User: The target is a YybH family protein: MPDSRPQDAHRNFEDAFNSGDIEALFALYAVDARLVSDSGRVAIGHDAIREELVGLFAIKGRMTVQTLSAVQAGDIAMLRAEWRLDGLGPDDQPVAVSGKTSEVVLRQPGGNGSTSSITRMARNN

The starting nanobody, numbered sequentially along its chain: QLQLVESGGGLVQAGGSMRLSCAASRNIVRNFMGWHRQAPGKQRELVAKIGYVLEIYADSVKGRFTISRDNTKNTVYLQMNSLKVEDTAVYYCAAYNFDTTETYWGQGTQVTVSS

Computed backbone of the complex, before any changes:
Amino acid sequence: MPDSRPQDAHRNFEDAFNSGDIEALFALYAVDARLVSDSGRVAIGHDAIREELVGLFAIKGRMTVQTLSAVQAGDIAMLRAEWRLDGLGPDDQPVAVSGKTSEVVLRQPGGNGSTSSITRMARNN
Amino acid sequence: QLQLVESGGGLVQAGGSMRLSCAASRNIVRNFMGWHRQAPGKQRELVAKIGYVLEIYADSVKGRFTISRDNTKNTVYLQMNSLKVEDTAVYYCAAYNFDTTETYWGQGTQVTVSS
Repeated sequence: MPDSRPQDAHRNFEDAFNSGDIEALFALYAVDARLVSDSGRVAIGHDAIREELVGLFAIKGRMTVQTLSAVQAGDIAMLRAEWRLDGLGPDDQPVAVSGKTSEVVLRQPGGNGSTSSITRMARNN
Repeated sequence: QLQLVESGGGLVQAGGSMRLSCAASRNIVRNFMGWHRQAPGKQRELVAKIGYVLEIYADSVKGRFTISRDNTKNTVYLQMNSLKVEDTAVYYCAAYNFDTTETYWGQGTQVTVSS
């Protein structure tokens, strides 16, 4: 199997989100992954991250994810991305939201891609 | 069943700041919460949405508005800075039930930004 690049995690997130496959979306996170807000709150593990991502997924729309940087050291990489979601909210009102993230990802054993161990959400202040 | 009551609106000069509060009648720990606004003659639009960790902002307010929550007080806040005349609207608190897709709305609080 060819080696994947760490920034392929961003393409995989985009594809999973846009396909509506929430289980594929959760599989992109390590079992003990952390999702961290700017305020310092932390969701740990798949169950807590699932609750967060379901709220994002409820915005019916199209996600785009652009890699801003990827820095790799062995099996560990630090990524930065900008994401955008154009969709519909409650009452079918138009919604256009975006944000930036930083991720620490780990290459999976056997070179089968990378999973996110830490994702930090930025407010874009 | 879930009741939401907004407060903190009023008149403010452009460039000023204002904080809105939303008190919930019961525990909101497992709810996504949000603020929406509706200007005269326009559709209601999302301003900001917050889970336990995730914070989402409309492009029009990023860098100026901050959503926050205090689950011990069952309260959600919207800090609005660098206010513009186009921020004039009725602001509604919302609670989202992601299991049922229902949205609970408050009655709204008027924010008026004068030049």

Reply: Every structure and binding outcome here is computed rather than measured.

User: What do the swaps R30K, V53H and E55Q do in the first round?

Reply: Computed binding goes down sharply. In the starting design, binder R30 and E55 form salt bridges with target E51 and R123, respectively, while binder V53 nestles against target strand residues L35 to S37 and R41 to A43. The variant has no reliable placement, and the swaps' effects can't be separated. The start remains the parent, the best design so far.

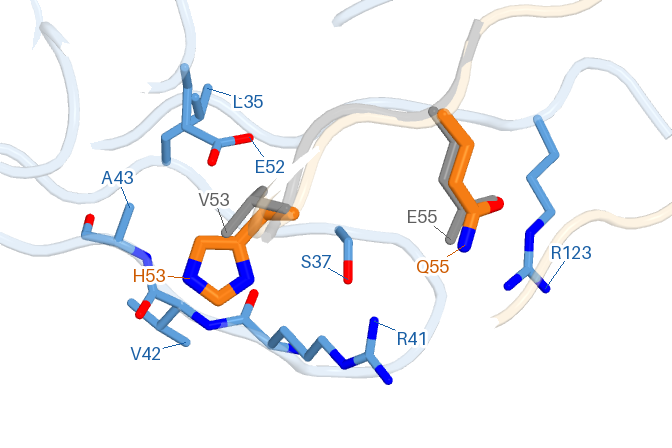
V53H and E55Q overlaid on the parent's pose near target V42 and R123, with old side chains gray, new ones orange and target residues blue. These views use one predicted model apiece and draw its polar contacts as dashes; a bond that most other predictions lack is treated as absent in the text.

User: What about E55Q alone?

Reply: It is a far poorer predicted binder, with no dependable pose. Glutamine keeps glutamate's size but cannot form the salt bridge to target R123, which suggests that the negative charge matters at this CDR2 position.

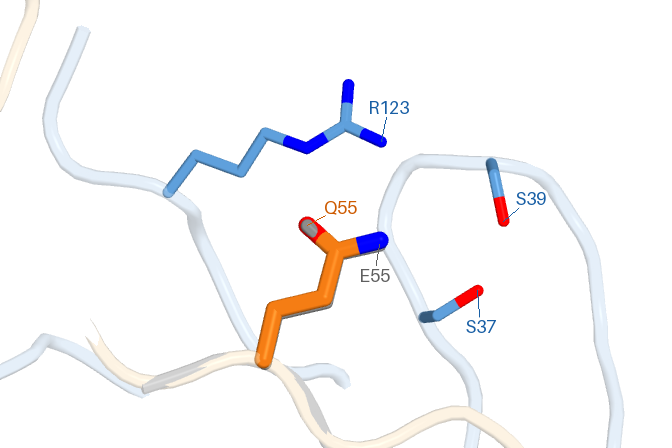
E55Q on the parent's pose, beside target S37, S39 and R123.

User: How do F32D, I56V and Y96L fare together?

Reply: The modelled interaction gets much weaker. The parent's F32 in CDR1 rests on target E52 and G55, its I56 in CDR2 on target L56 and V97, and its Y96 in CDR3 on target P90. All three side chains shrink, so lost packing is plausible, but the variant's placement is too uncertain to tell.

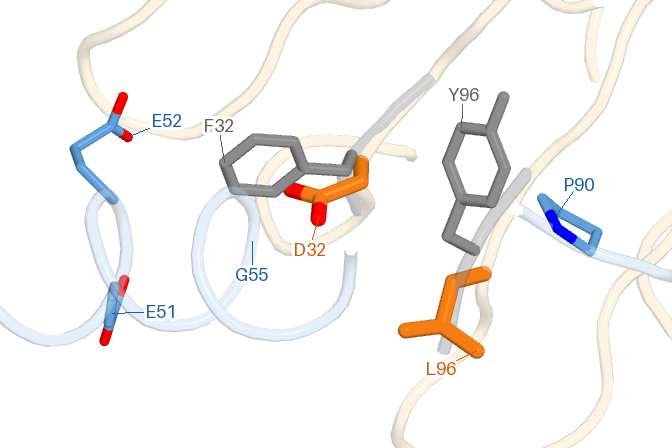
F32D and Y96L on the parent's pose, near target E52, G55 and P90.

User: And F32L by itself?

Reply: It is predicted to bind worse. Leucine still reaches G55 on the target helix but loses the ring's contact with target E52, probably because it covers less surface.

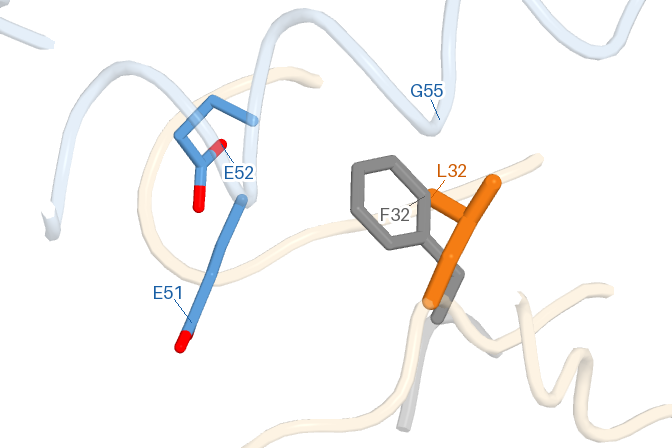
F32L beside target E51, E52 and G55.

User: What happens with F32H, V53M and L54R?

Reply: Computed binding drops steeply, and no convincing complex emerges. The parent's L54 in CDR2 lies against target E52, L56 and M121. Arginine may bring an unwelcome charge to that largely nonpolar spot, though the other swaps also alter packing residues.

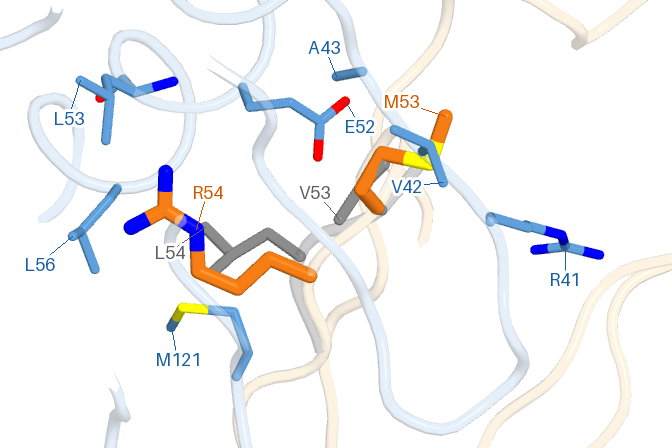
V53M and L54R on the parent's pose, among target V42, E52, L56 and M121.

User: What does F32R do?

Reply: It makes a much poorer predicted binder, without a settled pose. Arginine might seem suited to target E51 and E52, but this stretch of helix, exposed at G55, appears to prefer a nonpolar partner.

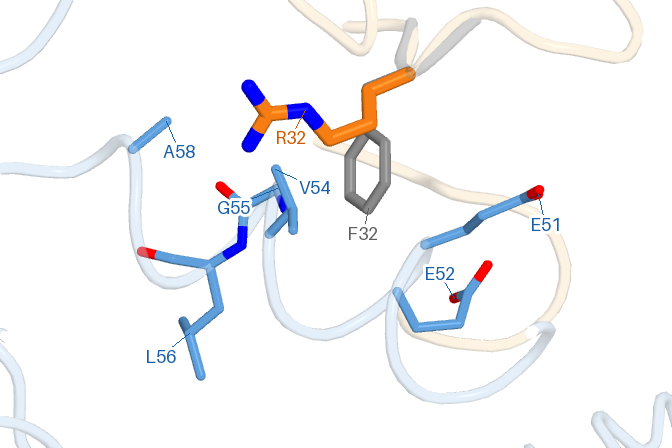
F32R on the parent's pose, facing target E51, E52 and G55.

User: How about Y52N with I56F?

Reply: The modelled interaction gets stronger, and this becomes the parent. Binder N52 keeps the backbone hydrogen bond to target E52. Binder F56 retains target L56 and V97 and adds W83, so the larger ring may fill a hydrophobic recess better, though neither swap is tested alone. Nearby, binder V53 leaves target L35 to S37 and gains a backbone hydrogen bond to target R41.

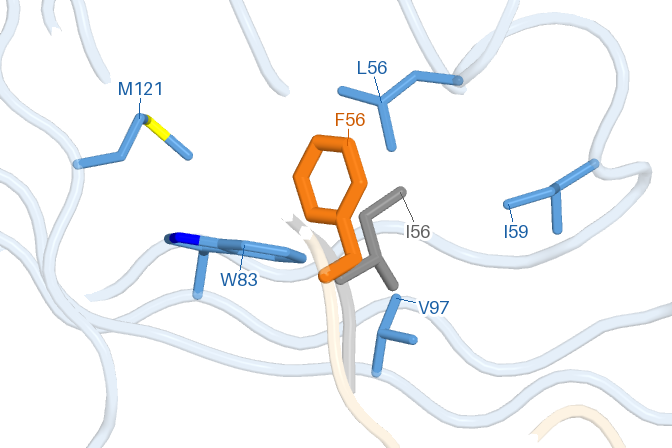
I56F among target L56, W83 and V97.

User: What does G51N do to that parent?

Reply: It is predicted to bind far worse and cannot be placed reliably. Binder G51 in CDR2 only grazes target E52, so lost contacts explain little. The loop may need glycine's small size or backbone freedom.

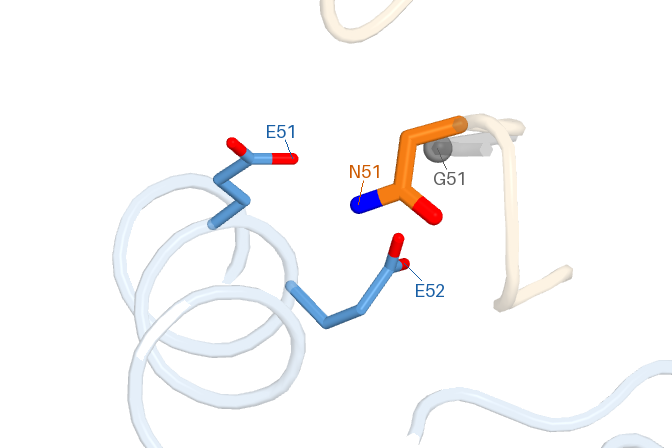
G51N on the parent's pose, near target E51 and E52.

User: What comes of F32L, Y57F and T101R?

Reply: Computed binding goes up, and all three are carried forward. Binder L32 again touches only target G55, F57 in CDR2 still leans on target R123, and position 101 in CDR3 has no lasting contact before or after. Elsewhere, binder K49 and F56 pick up target I59, while contacts with target P90, V95 and V97 are lost. These shifts give no clear explanation, and since F32L alone hurt the earlier parent, it may simply be tolerated here.

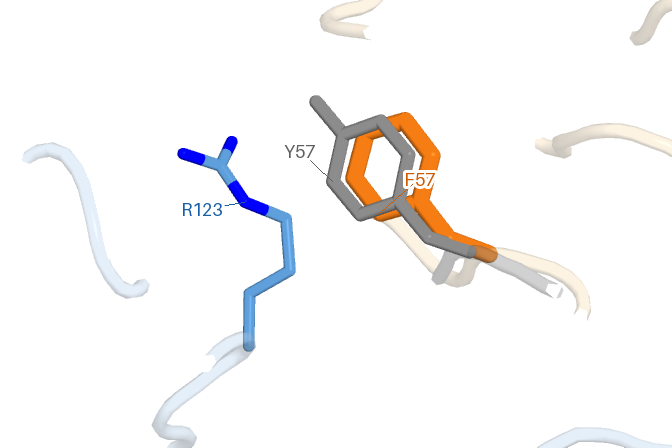
Y57F beside target R123.

User: And L54F?

Reply: The modelled interaction becomes far weaker. Binder L54 sits against target S37, E52 and M121, with a backbone hydrogen bond to E52. The variant takes a different pose, with F54 against target R84 to D86 and A96 to S98. The ring is probably too bulky for the original site.

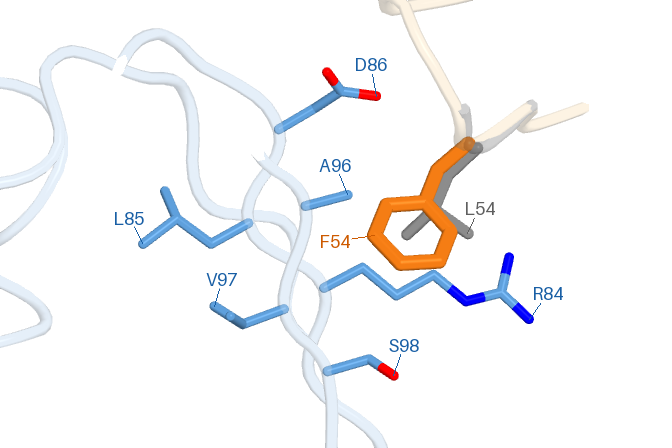
L54F with the parent overlaid on the variant's pose, near target R84, D86 and V97.

User: How does R30Y turn out?

Reply: It is a much poorer predicted binder, with no trustworthy pose. Tyrosine cannot replace the salt bridge from binder R30 to target E51, suggesting that this pair anchors CDR1.

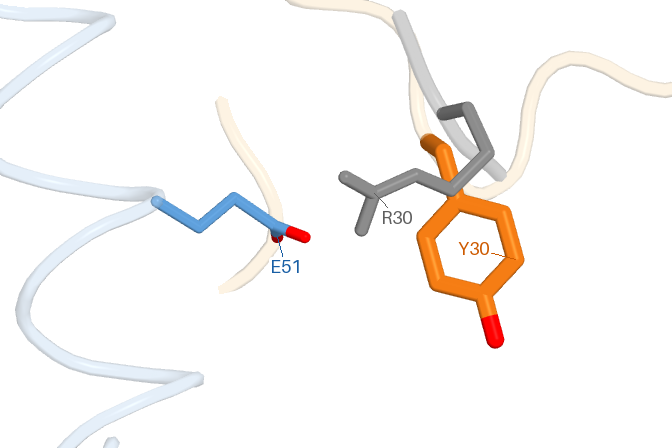
R30Y on the parent's pose, beside target E51.

User: What about L54N and F56N?

Reply: Computed binding falls a long way, leaving the placement unresolved. The parent's L54 meets target M121, and its F56 meets target L56, I59 and W83. Small polar amides likely suit this greasy surface poorly, though each swap's share is unknown.

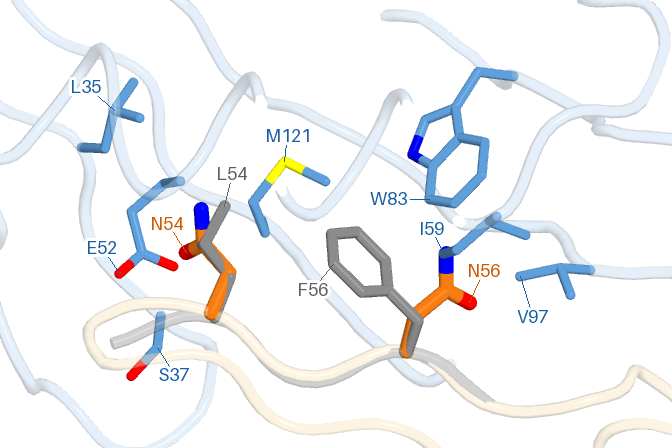
L54N and F56N on the parent's pose, near target I59, W83 and M121.

User: What follows from V53Q with E55Y?

Reply: The pair is predicted to bind much worse, and no firm pose results. Binder V53 fits against target R41 to A43 and E52, while this parent's E55 hydrogen-bonds to target S39 and pairs with target R41. Glutamine may crowd the first site, and tyrosine removes the charge at the second.

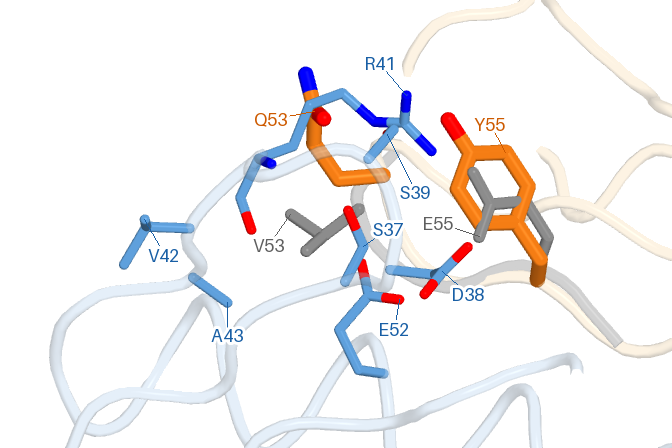
V53Q and E55Y on the parent's pose, near target S39, R41 and A43.

User: What does V29D do?

Reply: It gives a better predicted binder, which becomes the parent. Neither residue at this CDR1 position makes a consistent target contact, so any effect is presumably indirect. Binder L46, V53 and L54 gain packing on target V95, S37 and L35, respectively, while binder L32 loses target G55, and binder K49 and F56 lose target I59. The contacts don't establish why this helps.

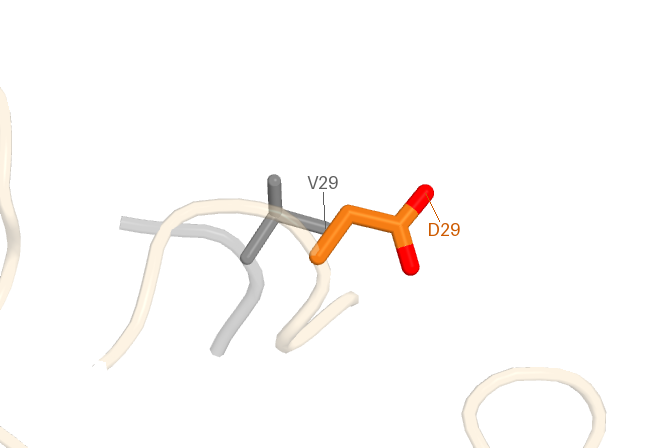
V29D, with no target residue close enough to draw.

User: How do G51R, L54I and F56N fare?

Reply: The modelled interaction weakens greatly, with no credible placement. Arginine adds bulk near target E52, isoleucine reshapes a side chain fitted against target L35 and M121, and asparagine removes the ring touching target L56 and W83. Any of these could be responsible.

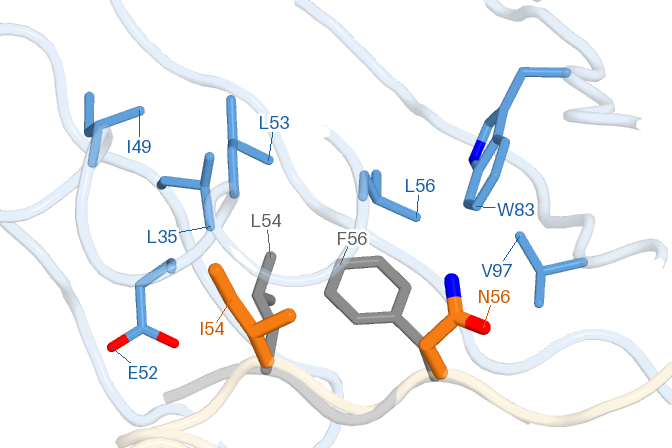
L54I and F56N on the parent's pose, among target L35, L56 and W83.

User: And K49T with F56K?

Reply: Computed binding goes down heavily, and the pose is uncertain. The parent's K49 in CDR2 lies on target G55, which threonine may be too short to reach. Lysine at binder position 56 would put a charge against target L56, W83 and M121, a likely but unisolated cost.

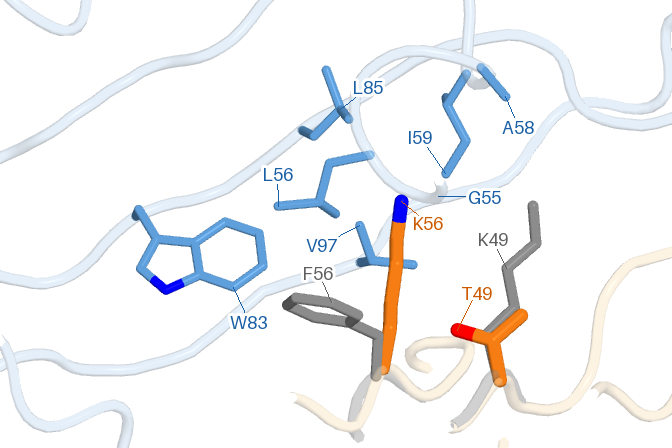
F56K and K49T on the parent's pose, near target G55, L56 and W83.

User: What about L54R, E55D and F57R?

Reply: This variant is predicted to bind far worse and lacks a well-defined pose. Binder R54 would carry charge toward target L35 and M121, and the shorter D55 may miss glutamate's salt bridges to target R41 and R123. Binder F57 only brushes the target, but arginine there could repel target R123. The causes remain entangled.

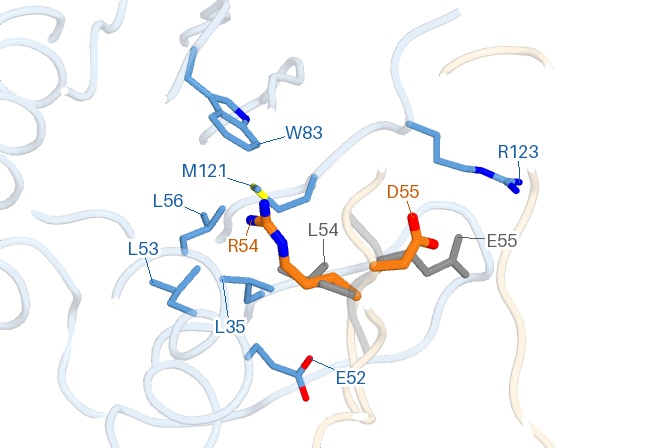
L54R and E55D on the parent's pose, near target L35, M121 and R123.

User: Which design is best overall, and what does this target want?

Reply: The best carries V29D, F32L, Y52N, I56F, Y57F and T101R, and is a far better predicted binder than the start: QLQLVESGGGLVQAGGSMRLSCAASRNIDRNLMGWHRQAPGKQRELVAKIGNVLEFFADSVKGRFTISRDNTKNTVYLQMNSLKVEDTAVYYCAAYNFDTRETYWGQGTQVTVSS

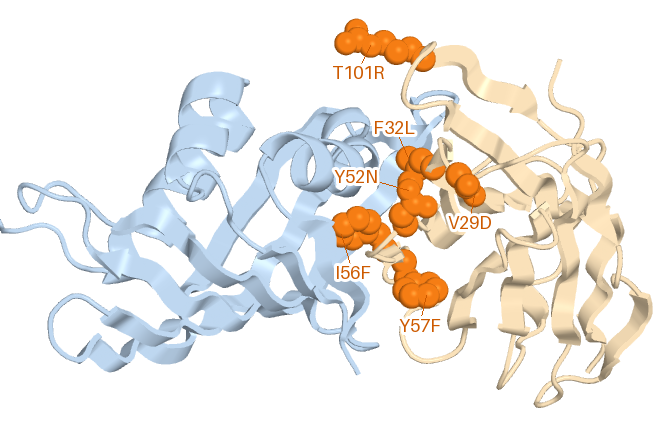
The whole final complex, with the target pale blue, the binder pale orange and side chains that differ from the start as orange spheres.

The predictions favor an interface centred on CDR2: a compact V53 against target R41 to A43, a leucine at 54 against target L35 and M121, and an aromatic F56 against target L56 and W83. Binder positions 52 to 54 add backbone hydrogen bonds to target E52. The preferences at 53 and 56 rest only on combined swaps.

Around that core, they favor matched charges, with binder R30 facing target E51 and binder E55 facing target R41 and R123. Framework D59 also pairs with target R84, and CDR3's Y96 and F98 cover target V54, though no swap isolates their value.

They favor keeping glycine at binder position 51 and a nonpolar side chain at 32. The changes to avoid are removing the charge at 30 or 55, placing arginine at 32 or phenylalanine at 54 and, less certainly, putting polar or charged side chains at 53, 54 or 56.